# Side-chain substitutions in a minibinder for S-adenosylmethionine decarboxylase

An exposed β-sheet edge poses a double chemical problem: its backbone offers hydrogen bonds that require a well-aligned partner strand, while the adjoining face mixes hydrocarbon side chains with polar groups that are costly to bury. The site on bacterial S-adenosylmethionine decarboxylase proenzyme was of this kind, with histidines set among alanine, valine, leucine and isoleucine. All structures and outcomes described here were predicted rather than measured, and real binding may differ.

Target sequence: MQALGRHLLVDLYGCNRERLDDPDYITAELQAAAQAAGTRVLGAAFHRFSPGGVTGVLIVQESHLAVHTWPERGYAALDLFTCGHQTDPWAAYQRLRCAFGATQDNVVEVSRGLGAGE

Starting binder sequence: GRRITSTEEGNRQTNRLVDDDGDVDELFLDYLDPPNEVLDALDRLIDVFIDVFSPEFADLAFTAMVEKAAEEGGDPEKARRLLREFRRRLAAQ

This is the structural model for those sequences.
Amino acid sequence: MQALGRHLLVDLYGCNRERLDDPDYITAELQAAAQAAGTRVLGAAFHRFSPGGVTGVLIVQESHLAVHTWPERGYAALDLFTCGHQTDPWAAYQRLRCAFGATQDNVVEVSRGLGAGE
Amino acid sequence: GRRITSTEEGNRQTNRLVDDDGDVDELFLDYLDPPNEVLDALDRLIDVFIDVFSPEFADLAFTAMVEKAAEEGGDPEKARRLLREFRRRLAAQ
Repeated sequence: MQALGRHLLVDLYGCNRERLDDPDYITAELQAAAQAAGTRVLGAAFHRFSPGGVTGVLIVQESHLAVHTWPERGYAALDLFTCGHQTDPWAAYQRLRCAFGATQDNVVEVSRGLGAGE
Repeated sequence: GRRITSTEEGNRQTNRLVDDDGDVDELFLDYLDPPNEVLDALDRLIDVFIDVFSPEFADLAFTAMVEKAAEEGGDPEKARRLLREFRRRLAAQ
């Protein structure tokens, strides 16, 4: 049975705190992660909070990647949702885990549209 | 009150938002690829924007991205319908 989309819910712990507060770094690494997953980036919206932390969405073809960071905790939450036969959200996950320097993580994959592709 | 200053450099719009206490938030909007594809993606992501951002920032970000896509050659009727639907869902929160 083939899913129409794959959705990873990711917790990253022990991250590099400066990177989690750097919207330019986060945006560049999310774009690279989307490319690694085999998706095309259409746009982005990111909000950097005072005094720190970033929330944002990278808009990709037919889906999205979302991020929330807590630099003061060294923690990031990611939603990595991709659609299409050729996409691999695990490639995005592996890139971002390394980019943020996570020392521990938790990942859950949810398949979307199981059986709808018949 | 917030005071908003917008600048554009390349494909990025940067909005600096200063509140009455002098705290500064930044909202970065990147506009990358074909305007009708962007409008179609935003149509699918209405609820994502509402969930990810506070109401004020969701409204600012989504509106700016739709209007930019229309300015760059996107379908103006699609853009108007999309903003109407977005605002309806945002108000229902």

In the starting model, the third strand of the 93-residue binder and the loop after it paired with the target backbone from Leu42 to Arg48. The binder's helices and the loop between them covered the neighboring face, including target Ala45, His47, Val57, Ile59 and His64. Each design below made one substitution in the template, meaning the best design up to that point.

## V38I

The binder with V38I was predicted to bind the target more avidly than the starting design. Val38, in the binder's first helix, had only grazed target Leu42, whereas isoleucine rested against both Leu42 and Ile59. Its extra carbon probably helped fill the space between these hydrophobic side chains. This design became the template.

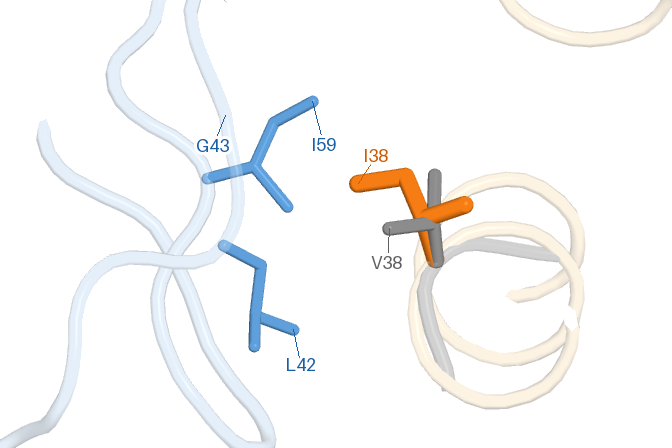
V38I is shown with the old side chain in gray, the new one in orange, and target Leu42, Gly43 and Ile59 in blue. Throughout, dashed lines are the polar contacts of just the one model drawn; the text follows the consensus of the predictions, so the two can differ.

## L29Y

L29Y was strongly unfavorable for predicted binding. Leu29, on the binder's pairing strand, had sat against target Ala45. Tyrosine made only glancing contact with Ala44 and Ala45, and binder Val52 lost its contact with target Gly56. A long, rigid ring with a polar tip may have been hard to accommodate where leucine had fitted. The template kept Leu29.

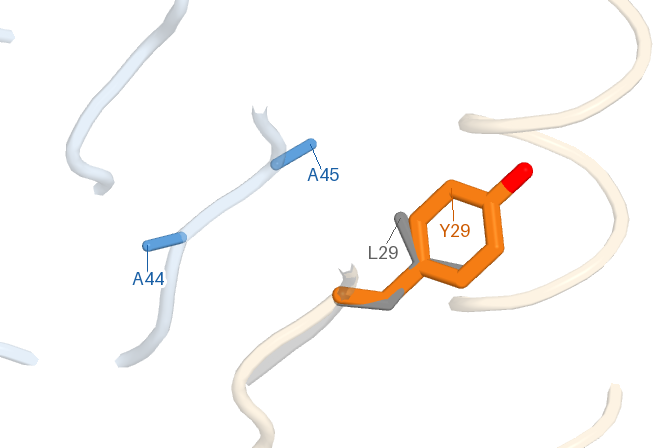
L29Y is shown beside target Ala44 and Ala45.

## V24L

With V24L, the modelled interaction was severely undermined, and the substitution was dropped. Val24, early in the pairing strand, had made only marginal contact with target Ser50. The leucine variant could not be placed reliably on the target, so contacts did not explain the loss. One possibility is that β-branched valine supported the strand conformation better.

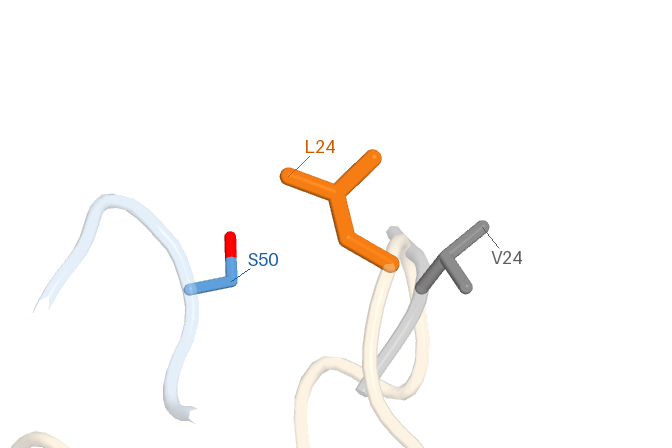
V24L appears with target Ser50.

## Y31G

Following Y31G, the binder was expected to bind much less tightly. Tyr31, at the other end of the pairing strand, had merely brushed target Leu42, and the glycine variant gave no dependable bound arrangement. Glycine removes the side chain and frees the backbone, so the cost may have arisen within the binder's own structure. Tyr31 stayed.

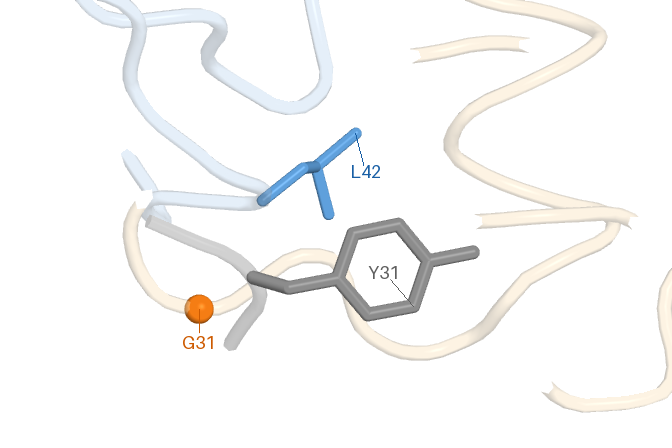
Y31G is drawn next to target Leu42.

## L45H

Compared with the template, L45H produced looser predicted binding and was not kept. Leu45, in the binder's first helix, had lain against target Ile59 and His64. Histidine retained these neighbors, reached target Ser63 and hydrogen-bonded to its backbone. Elsewhere, however, binder Asp30, Glu37 and Val52 lost their packing against target Ala44, Leu42 and Gly56, respectively. The new bond apparently did not repay those losses and the cost of putting a polar ring beside Ile59.

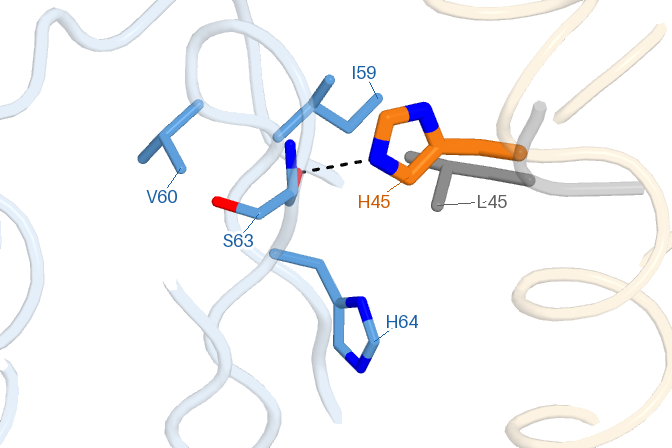
L45H is shown among target Ile59, Val60, Ser63 and His64.

## F53Q

The binder carrying F53Q was computed to bind far less avidly than the template. From the loop between the binder's helices, Phe53 had spread across target Ala45, His47, Gly56 and Val57. Glutamine met only target Thr55, and binder Phe49 lost contact with target Ile59. A backbone hydrogen bond appeared between binder Asp33 and target Leu42, but it seemed a poor exchange for the broad nonpolar surface of the ring. Phe53 was retained.

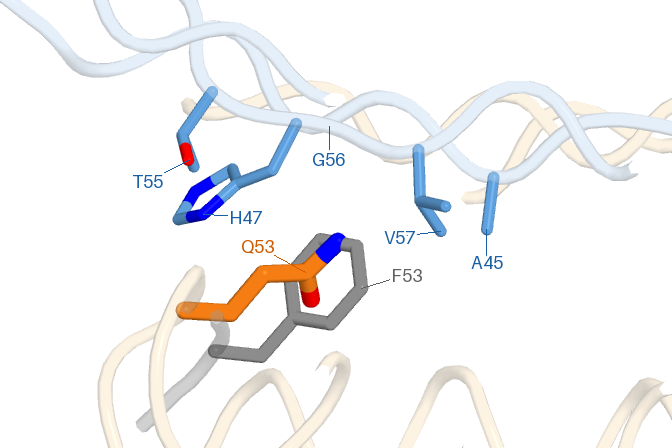
F53Q appears with target Ala45, His47, Thr55, Gly56 and Val57.

## D30E

D30E was predicted to be unfavorable for binding. Asp30, on the pairing strand, had both leaned on target Ala44 and shared a backbone hydrogen bond with it. Glutamate preserved that bond and added one to target Gln31, but the Ala44 packing disappeared, as did the contact of binder Val52 with target Gly56. Fixing a longer, flexible charged side chain may have cost more than the new bond returned. The template was unchanged.

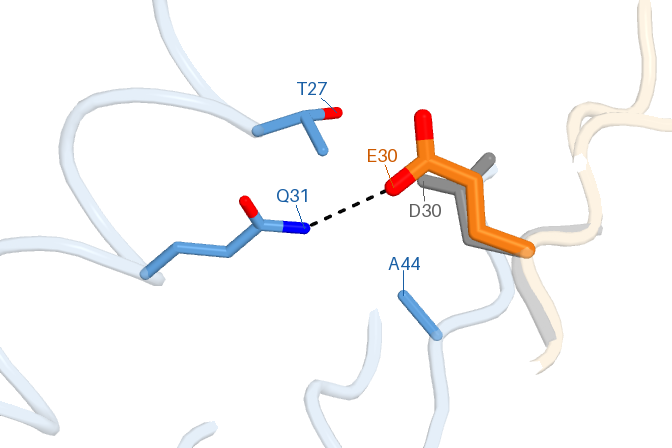
D30E is drawn with target Thr27, Gln31 and Ala44.

## D33N

As a result of D33N, the computed interaction was weakened, so Asp33 remained. In the binder loop after the pairing strand, the aspartate had been at the fringe of target Arg40 and Leu42. The asparagine variant formed a backbone hydrogen bond with Leu42, which by itself did not account for a loss. Removing a negative charge near the positive Arg40 was a plausible cause.

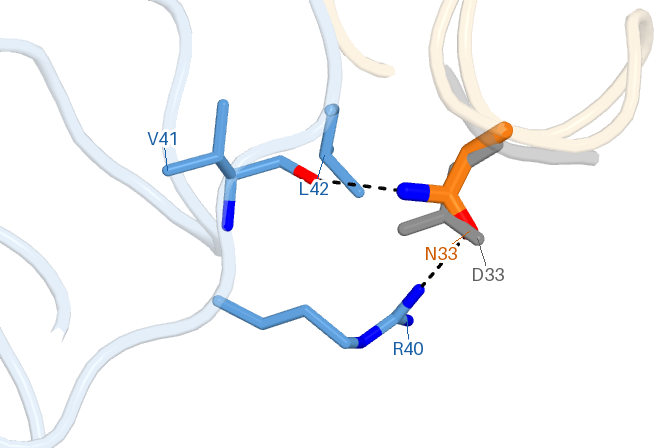
D33N is shown near target Arg40, Val41 and Leu42.

## F57I

After F57I, the binder was expected to hold the target more tightly. Position 57, in the binder's second helix, touched target His47 with either side chain, so the contacts offered no clear reason. The smaller isoleucine may have fitted more comfortably between the histidine and the rest of the binder. F57I joined V38I in the template.

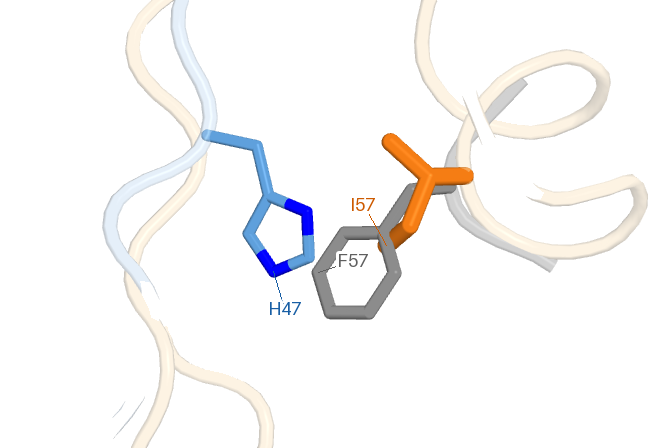
F57I appears beside target His47.

## N15F

Relative to the template, N15F gave tighter predicted binding. Neither asparagine nor phenylalanine at this position, on the binder's second strand, made a persistent contact with the target. Binder Leu32 and Val52 also lost their contacts with target Val41 and Gly56, respectively, leaving the gain unexplained at the interface. Phenylalanine generally suits β-strands better than asparagine and may have steadied the binder's sheet. N15F was carried forward with V38I and F57I.

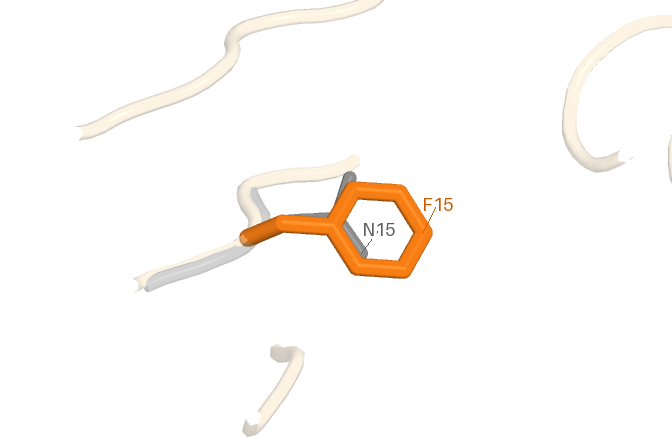
N15F is shown with no target residue close enough to be drawn.

## D30Y

The binder with D30Y was predicted to bind about as avidly as the template. In this template, binder Asp30 contributed only its backbone hydrogen bond with target Ala44. Tyrosine kept the bond and laid its ring against target Thr27, Ala44 and Phe46, while binder Leu32 regained target Val41. The added contact brought no clear benefit, and the substitution was not adopted.

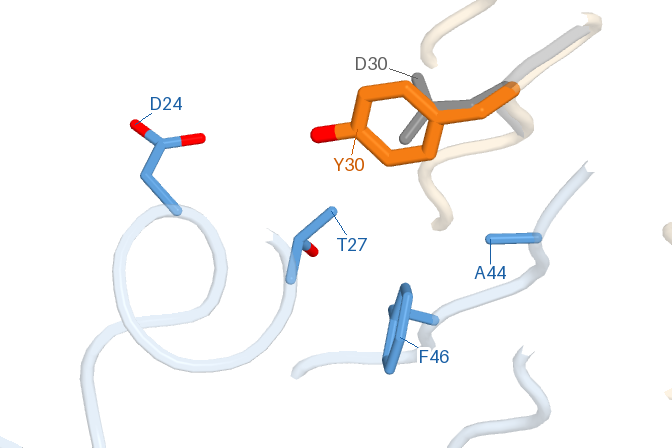
D30Y is drawn among target Asp24, Thr27, Ala44 and Phe46.

## L32I

L32I was essentially neutral for modelled binding. In the loop following the pairing strand, binder Leu32 had rested on target Gly43, and isoleucine met target Val41 instead. The backbone hydrogen bond with target Leu42 persisted, suggesting that one modest contact had simply replaced another. The template kept leucine.

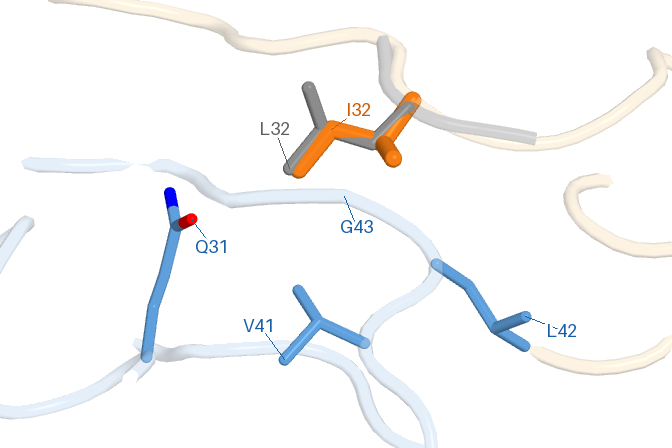
L32I is shown with target Gln31, Val41, Leu42 and Gly43.

## D30L

D30L left the predicted interaction largely undisturbed and was not carried forward. Leucine maintained the strand's backbone bond with target Ala44 and added side-chain contact there, while binder Leu32 shifted from target Gly43 to Val41 and Leu42. Together with the tyrosine result, this suggested that position 30 did not need a negative charge. Glutamate had nevertheless shown that keeping the backbone bond did not make every side chain equivalent.

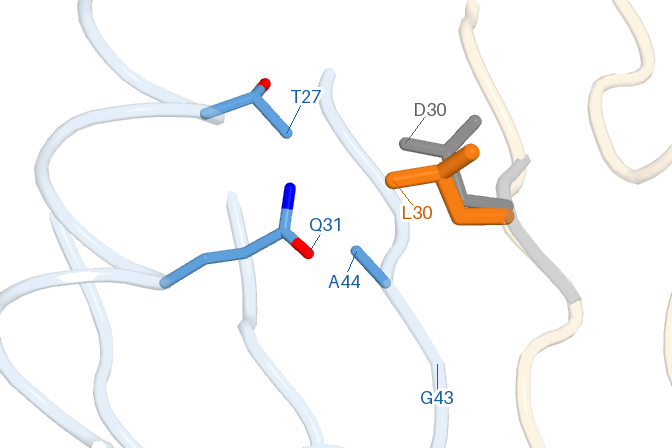
D30L appears with target Thr27, Gln31, Gly43 and Ala44.

## L32V

Following L32V, the binder was expected to bind about as tightly as the template. Valine traded contact with target Gly43 for Leu42 and kept its backbone bond to the latter. Binder Glu37 also reached Leu42, and binder Arg44 hydrogen-bonded to the backbone of target Gln61, but binder Asp33 lost its backbone bond with Leu42. These changes apparently balanced out, consistent with a loop position that accepted several branched hydrocarbon side chains. Leu32 again stayed.

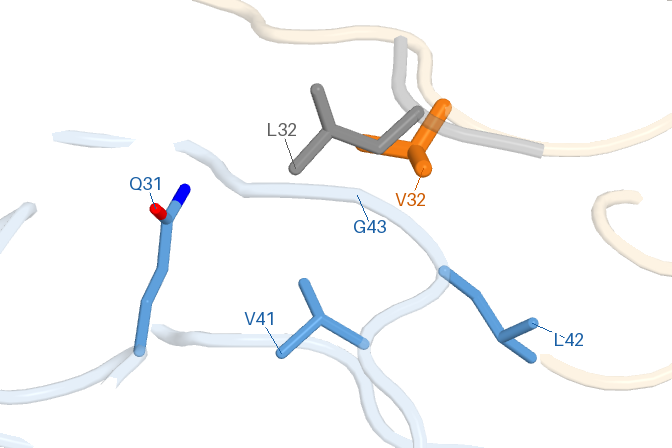
L32V is drawn beside target Gln31, Val41, Leu42 and Gly43.

## F53N

Set against the template, F53N produced looser computed binding. The ring of binder Phe53 had covered target Ala45, His47, Thr55, Gly56 and Val57, whereas asparagine scarcely reached His47 and Thr55. Binder Val52 gained a backbone hydrogen bond to Thr55. As with glutamine, a polar amide seemed unable to replace the ring over this largely nonpolar patch, and the template kept phenylalanine.

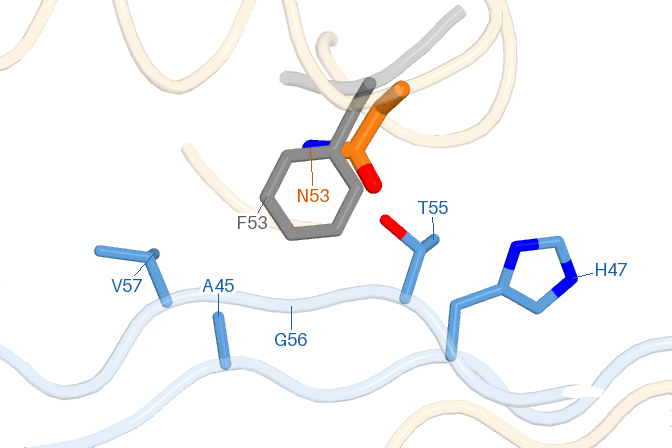
F53N is shown among target Ala45, His47, Thr55, Gly56 and Val57.

## D25M

The binder bearing D25M was predicted to bind less avidly than the template. Asp25, on the pairing strand, had hydrogen-bonded to target His47 and the backbone of target Ser50 while nestling against His47 and Phe49. Methionine retained only the packing against His47. Its thioether is a much poorer hydrogen-bond acceptor than a carboxylate, which probably explained the loss. Asp25 was kept.

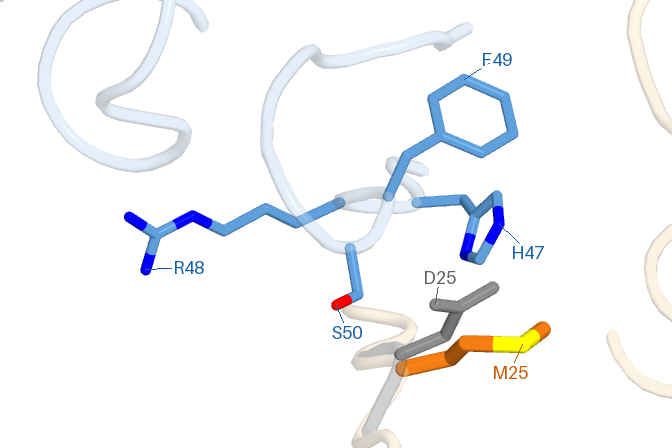
D25M appears with target His47, Arg48, Phe49 and Ser50.

## L27S

L27S was highly unfavorable for predicted binding and was discarded. Leu27, on the pairing strand, had pressed against target His47, and serine replaced that contact with a hydrogen bond. Binder Leu32 gained contact with target Leu42, and binder Val52 gained contact with target Gly56 and a backbone hydrogen bond to Thr55. These additions apparently could not make up for the hydrophobic bulk lost beside the histidine ring.

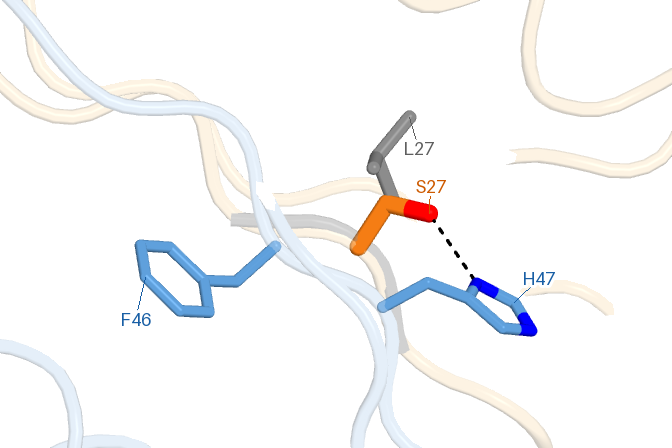
L27S is drawn next to target Phe46 and His47.

## The design with N15F, V38I and F57I

The best design overall combined N15F, V38I and F57I. It was predicted to bind far better than the starting design, and its interface was modelled with confidence.

Final binder sequence: GRRITSTEEGNRQTFRLVDDDGDVDELFLDYLDPPNEILDALDRLIDVFIDVFSPEIADLAFTAMVEKAAEEGGDPEKARRLLREFRRRLAAQ

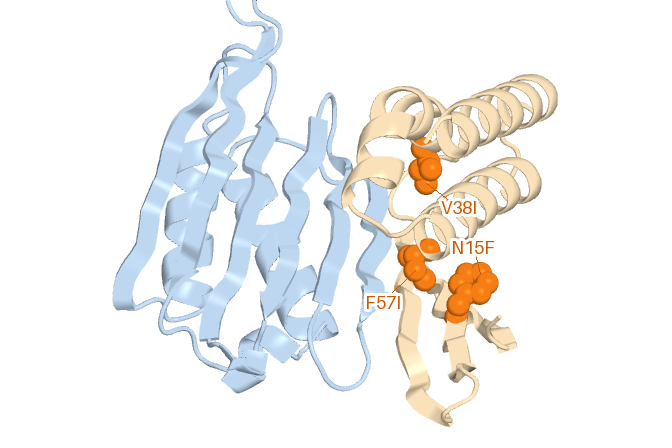
The whole final complex is shown with the target in pale blue, the binder in pale orange, and the side chains changed by N15F, V38I and F57I as orange spheres.

## What this target wants from a binder

The predictions favored a binder that extended the target's sheet and covered the adjoining face with hydrophobic side chains. In the final model, binder Glu26, Phe28 and Asp30 paired through their backbones with target Arg48, Phe46 and Ala44, and binder Leu32 and Asp33 continued the pairing at target Leu42. On the face, the preferred binder residues were leucine at 27 against target His47, leucine at 29 against target Ala45, leucine at 45 against target Ile59 and His64, and phenylalanine at 53 across the patch around target Gly56. Binder Val48, Phe49 and Met65 completed this cover but were not varied.

Isoleucine was favored over the starting residues at binder positions 38 and 57, although Ile38 was no longer among the clear contacts in the final model. Phenylalanine was favored at 15, away from the target. Aspartate was preferred at binder position 25, where it hydrogen-bonded to target His47 and Ser50, and at 33, where it formed a salt bridge with target Arg40 in the final model. There was more freedom at binder position 30, which accepted tyrosine or leucine though not glutamate, and at 32, which accepted isoleucine or valine.

The predictions argued against polar replacements at binder positions 27, 45 and 53, even when new hydrogen bonds appeared. They also disfavored tyrosine at 29, leucine at 24 and glycine at 31, so side chains on the pairing strand deserved caution even where they made little contact with the target.